The target is a DUF2442 domain-containing protein from Alphaproteobacteria, with this sequence: MLVELRSGASVSFPVDKVQDLANARDEDLAEVEIVGDGIGLHWERLDVDFAVAGLAAGIFGTAKYMAA

The starting minibinder had this one: MSEAAKRAVFRRFFRKFFRRVIALRGGGKVDNIPPPTRRDMRLLLQVQEESREELRGLPFSDLSGEELALLGSVYLEVQEEEIRRARAAQ

All structures and binding effects described here are model predictions, not experimental findings.

The first candidate carried Leu76Arg, and binding to the target under this edit was predicted to improve. In the binder's third helix, leucine had rested against target Ile59. Arginine kept that contact and also reached target Ala57, hydrogen bonding to its backbone. A long stem with a polar tip plausibly suited both jobs, and this became the working design.

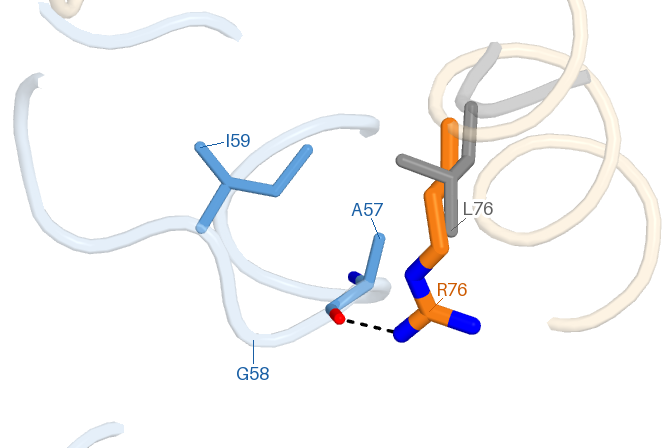
Leu76Arg beside target Ala57, Gly58 and Ile59, with the old side chain gray, the new one orange and target residues blue. Only one of the repeated predictions is pictured each time, with dashes for its possible hydrogen bonds; only those that persist from model to model count as bonds in the text.

Compared with the working design, the binder carrying Pro35Phe showed essentially no change in predicted affinity. This loop proline had sat against target Phe50 and Gly61, whereas phenylalanine only grazed those residues and their neighbors. The larger ring apparently bought nothing, so proline stayed.

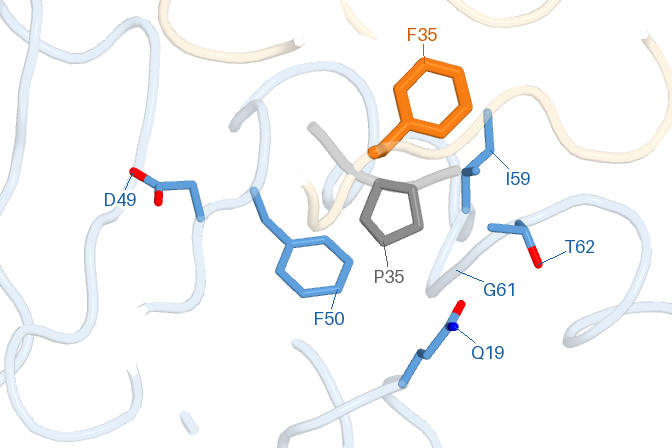
Pro35Phe near target Asp49, Phe50, Ile59 and Gly61.

With Asn32His, the binder was predicted to hold the target less firmly. This loop position traded target Thr62 for Ala63, and binder Arg76 lost touch with target Ile59. The ring may have shifted how the binder sat, and asparagine was kept.

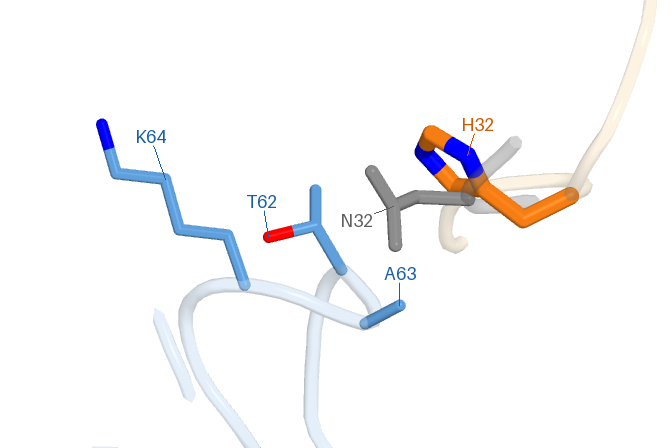
Asn32His beside target Thr62, Ala63 and Lys64.

Under Pro34Gly/Ser61Ala, modelled binding improved. Binder position 34 only brushed the target before and after. In another loop, Ala61 kept serine's backbone hydrogen bonds to target Ser7 and Asp37 and added packing against Asp37. That packing or glycine's flexibility could have helped, but neither edit was tested alone. Both were carried forward.

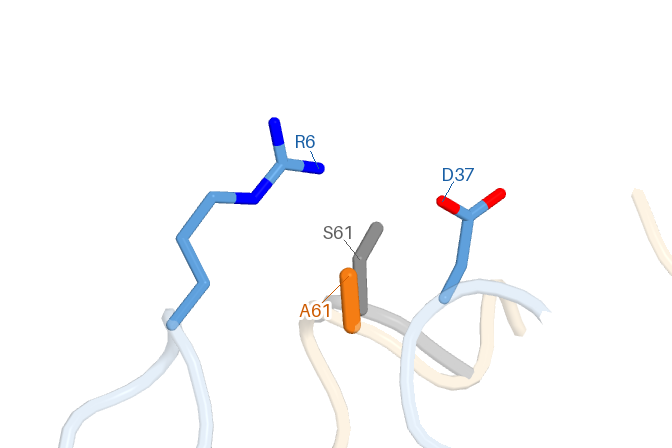
Ser61Ala with target Arg6 and Asp37.

Relative to the working design, the Phe13His candidate showed a loss of predicted affinity. Phenylalanine in the first helix had leaned on target Ile39, which histidine scarcely reached, and binder Arg38 lost its salt bridge to target Asp47. A smaller, more polar ring was probably a poorer partner for isoleucine, and the edit was dropped.

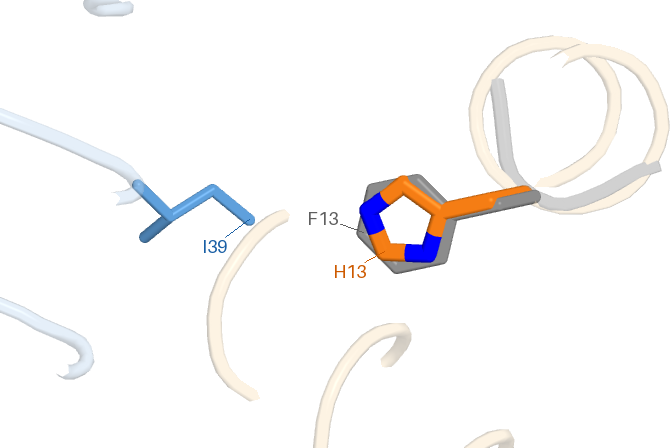
Phe13His next to target Ile39.

With Gln48Arg/Gly57Glu, the modelled binder held the target less firmly. In the second helix, arginine preserved glutamine's hydrogen bond to the target Gly36 backbone and its packing there and on Ile39, even adding a salt bridge to target Asp37. Binder loop position 57 made no steady contact either way. These contacts did not explain the loss, and neither edit was kept.

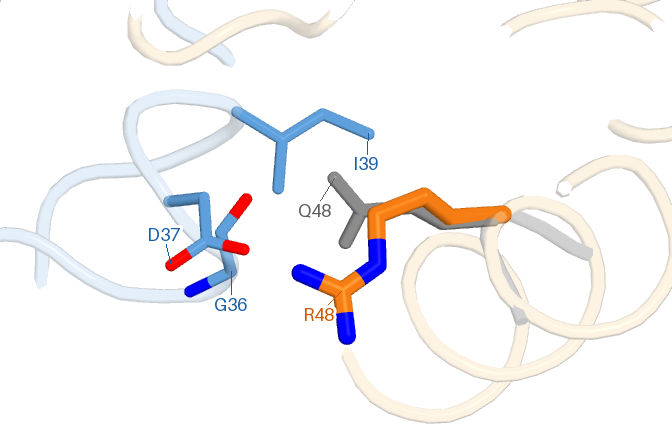
Gln48Arg among target Gly36, Asp37 and Ile39.

Binding under Pro36Asn was predicted to improve. Proline had lain against target Phe50 and Ala51; asparagine kept Phe50 and hydrogen bonded to target Gln19 and Asp20. Nearby, binder Asp31 and Ile33 gained backbone hydrogen bonds to target Ala63, and Asp31 another to target Lys64, suggesting that the whole loop had resettled. The edit joined the working design.

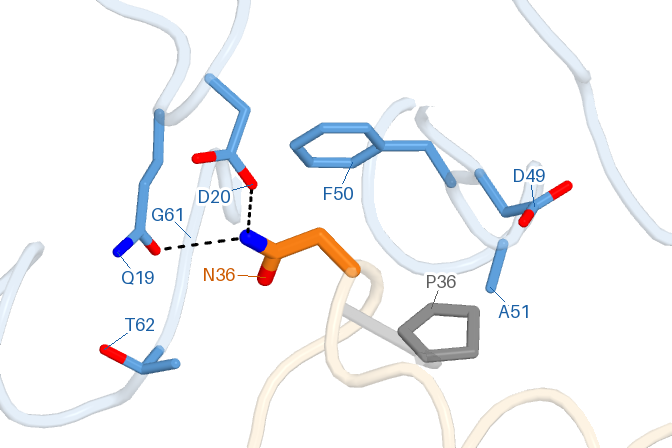
Pro36Asn with target Gln19, Asp20, Phe50 and Ala51.

Against that working design, the binder carrying Asn36Ser/Leu71Trp showed a large loss of computed affinity. Serine, perhaps too short, gave up the hydrogen bonds to target Gln19 and Asp20. Tryptophan in the third helix kept leucine's contact with target Ala53 and added Ile39, though its bulk may have disturbed the fit. Either edit could have been responsible, and both were discarded.

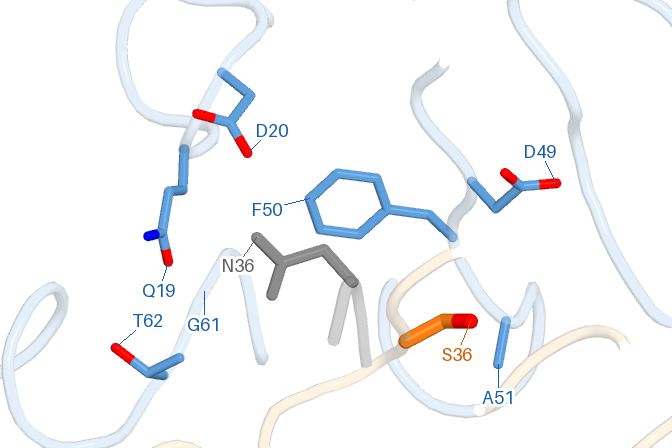
Asn36Ser near target Gln19, Asp20 and Phe50.

With Leu44Val, the binder was expected to hold the target far less firmly. From the second helix, leucine had spanned target Ile39 and Ala51, while valine reached only Ile39. Binder Asn36 also lost its bond to target Asp20. The site seemed to need length as well as hydrophobicity, so leucine stayed.

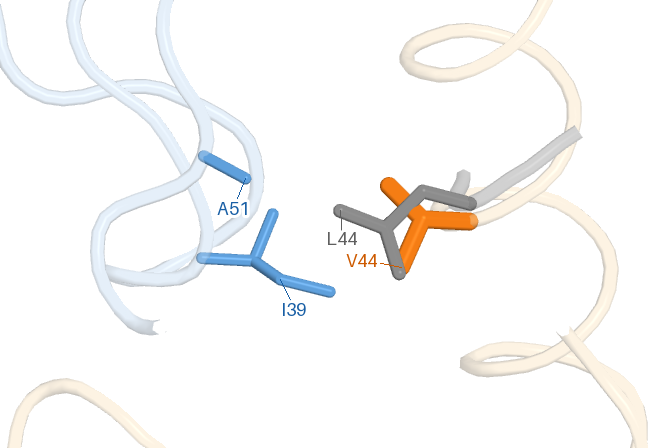
Leu44Val with target Ile39 and Ala51.

Under Tyr75Phe, predicted binding was impaired. Both rings, in the third helix, lay against target Ala53, Gly54 and Ile59, so local contacts left the hydroxyl's value unexplained. Elsewhere, binder Asn36 and Arg38 lost hydrogen bonds to target Asp20 and Asp47, respectively, hinting at a wider shift. Tyrosine was retained.

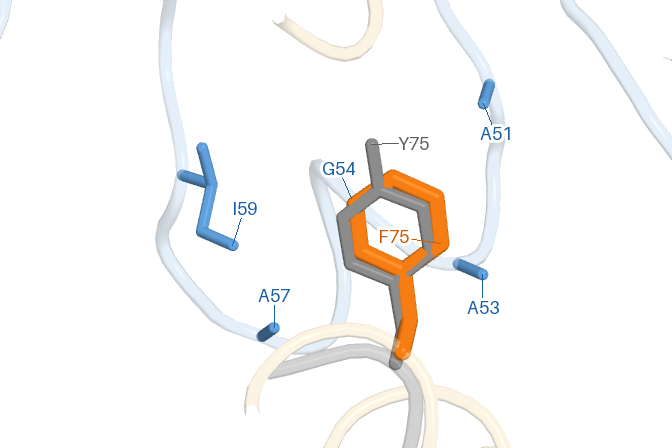
Tyr75Phe against target Ala53, Gly54 and Ile59.

In comparison to the working design, the Phe60Met/Gly72Arg candidate showed a steep drop in predicted affinity. The loop methionine kept phenylalanine's contacts with target Gly38 and Ile39 and added Asp37. Arginine in the third helix pressed on target Ala56 and Ala57, which glycine had only skimmed. However, binder Phe14 left target Ala53, and two backbone bonds to target Ala63 disappeared. The local gains may have cost the fit elsewhere, and the pair was set aside.

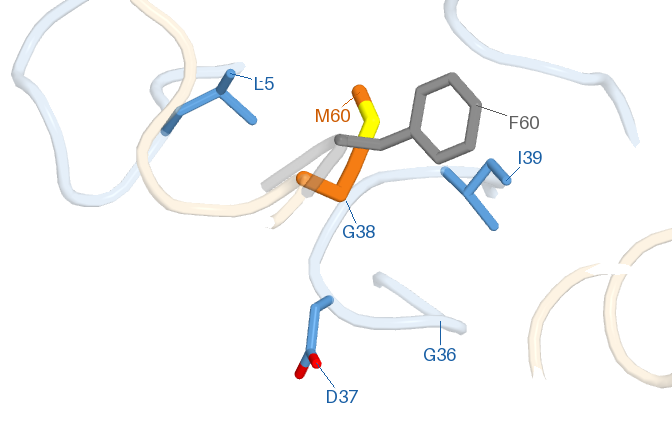
Phe60Met beside target Asp37, Gly38 and Ile39.

With Arg76Leu, a return to the starting residue, the binder held the target far less firmly in the model. Both side chains touched only target Ile59 here, so the contacts did not account for the gap. The result nevertheless agreed with the first candidate, and arginine remained.

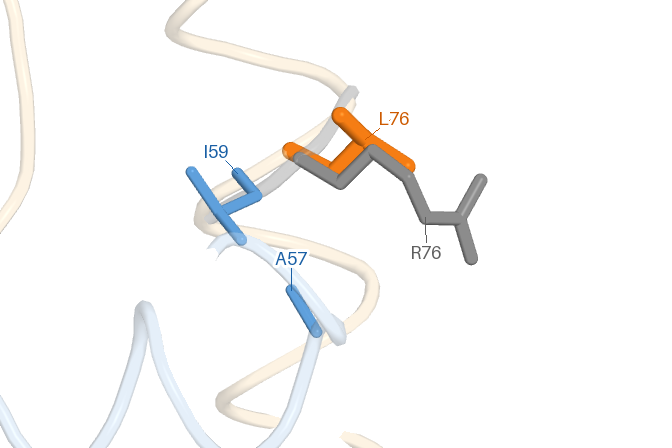
Arg76Leu near target Ala57 and Ile59.

Binding under Leu45Val was predicted to be severely impaired. This second-helix leucine had only brushed target Gly36 and Ile39, and valine brushed Ile39 alone. So small a difference hardly explained the result, although valine's weaker preference for helices may have contributed. Leucine was kept.

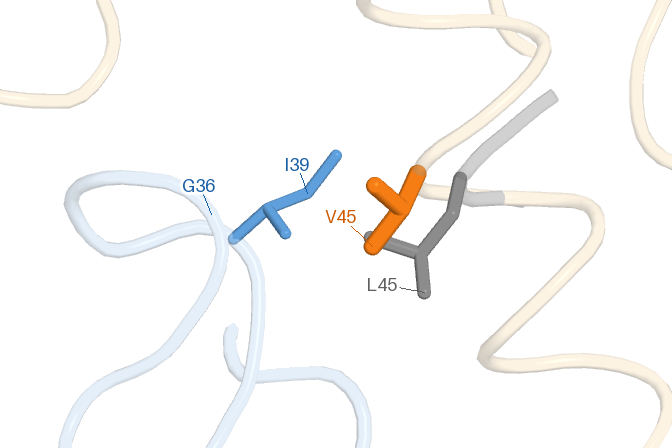
Leu45Val beside target Gly36 and Ile39.

Compared with the working design, the binder carrying Leu68Met showed a large loss of modelled affinity. In the third helix, leucine had nestled against target Leu5, Val11 and Ala56; methionine met Leu5 and Val52. Distant polar contacts also went, including the salt bridge from binder Arg38 to target Asp49. The longer, flexible chain perhaps seated the helix differently, and it was not adopted.

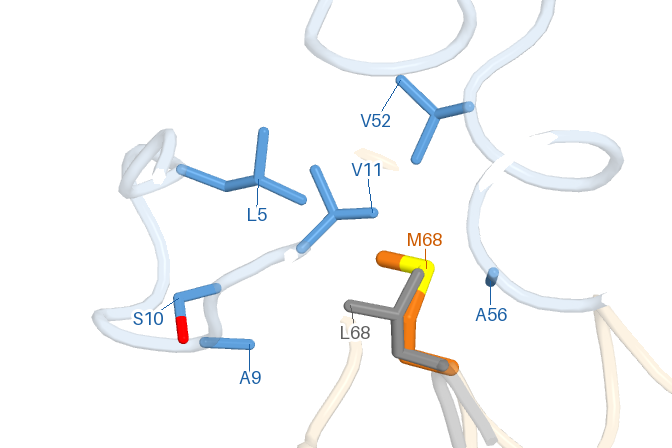
Leu68Met among target Leu5, Val11, Val52 and Ala56.

With Leu68Ile, the binder was predicted to hold the target about as firmly as before. Isoleucine kept target Leu5 but, like methionine, lost Val11 and Ala56, and the same salt bridge disappeared. Those losses alone therefore could not explain methionine's result; a compact, branched shape may have mattered more. The working design kept leucine.

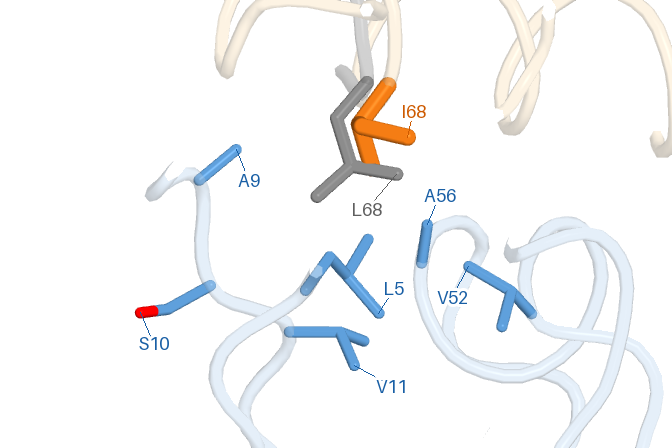
Leu68Ile with target Leu5, Val11 and Ala56.

Under Leu71Glu/Tyr75Trp, computed binding was greatly impaired. Glutamate still touched target Ala53, placing a charge against a nonpolar side chain, while tryptophan exchanged target Ile59 for Ala51. Binder Asp31 and Ile33 also lost their backbone pairing with the target. Charge or bulk in the third helix could have been at fault, and neither edit went forward.

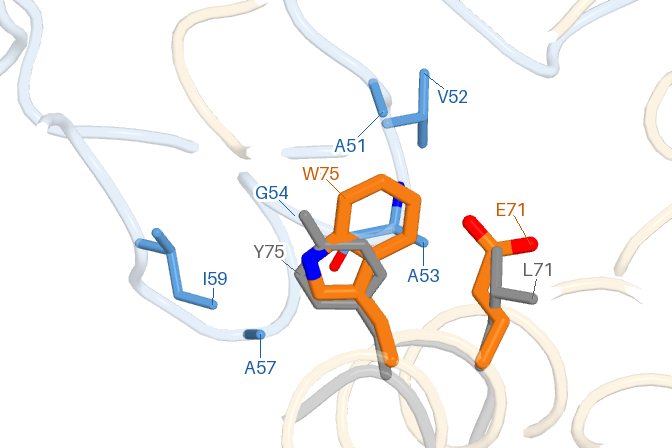
Leu71Glu/Tyr75Trp near target Ala51, Ala53, Gly54 and Ile59.

Relative to the working design, the binder carrying Asn36Met/Leu44Met showed a gain in predicted affinity. Met36 gave up the hydrogen bonds to target Gln19 and Asp20, but lay along target Asp49, Phe50 and Ala51 and paired its backbone with that of Asp49. Met44 preserved leucine's reach to target Ile39 and Ala51. Binder Asp31 and Ile33 lost their backbone pairing here too, so it was apparently dispensable. Both edits were kept, their separate contributions unknown.

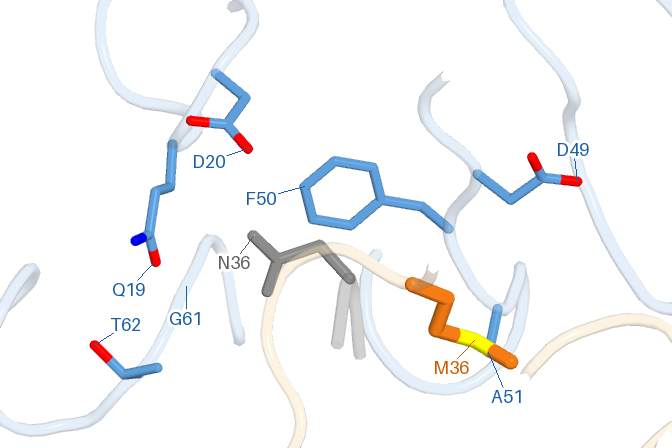
Asn36Met with target Gln19, Asp20, Asp49, Phe50 and Ala51.

With Gly34Ser/Met36Pro, the binder was predicted to hold the target far less firmly. Serine, like glycine, made only glancing contact. Proline, which has no backbone amide hydrogen, lost the bond to target Asp49 and touched only Ala51, while binder Asp31 came away from target Thr62 and Ala63. Together the edits may have restricted the loop too much, and both were rejected.

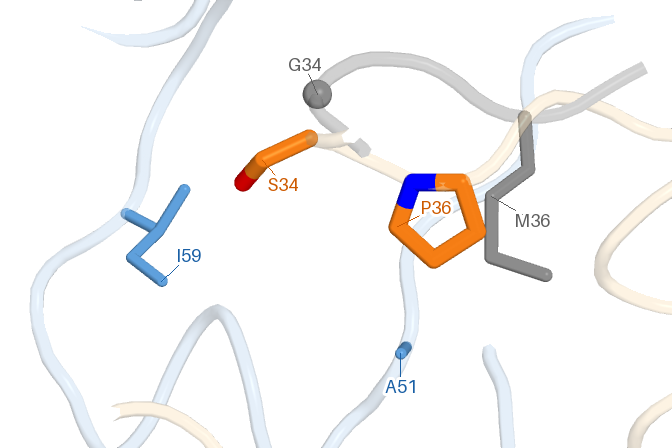
Gly34Ser/Met36Pro near target Ala51 and Ile59, with the old binder laid onto the new pose.

The best design overall thus carried Pro34Gly/Pro36Met/Leu44Met/Ser61Ala/Leu76Arg. It was predicted to bind far better than the starting design, with a confidently modelled interface, and had this sequence: MSEAAKRAVFRRFFRKFFRRVIALRGGGKVDNIGPMTRRDMRLMLQVQEESREELRGLPFADLSGEELALLGSVYREVQEEEIRRARAAQ

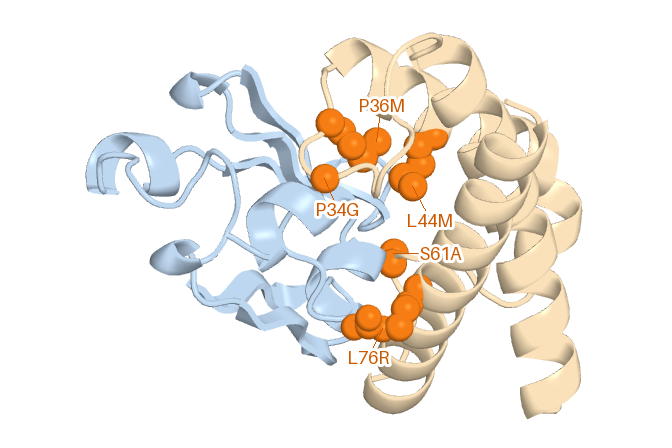
The whole final complex, with the target pale blue, the binder pale orange and side chains that differ from the start as orange spheres.

So what did this target want from a binder? The predictions favored hydrophobic cover for target Ile39, supplied by binder Phe13, Met44 and Phe60, and for target Ala53, supplied by binder Phe14, Leu71 and Tyr75. On the binder, position 44 seemed to need the reach of leucine or methionine, position 68 did best with leucine or isoleucine against target Leu5, and position 75 preferred tyrosine to phenylalanine. Arginine at 76, beside target Ala57 and Ile59, had the clearest support, having been tested in both directions.

Around that core, the favored design bonded to the target's backbone: binder Asp31 to target Ala63 and Lys64, binder Gln48 to target Gly36, and binder Ala61 to target Ser7 and Asp37. Binder Arg38 added a salt bridge to target Asp49. Near target Phe50, the binder's loop fared better with asparagine at 36 than with proline, and better again with methionine there alongside Met44.

The predictions argued against histidine at binder positions 13 and 32, valine at 44 and 45, and methionine at 68. Bulk or charge at 71 and 72, tryptophan at 75 and arginine at 48 were also suspect, though each was tried only with a second edit. An extra contact was no guarantee of better predicted binding, so each edit had to be judged across the whole interface.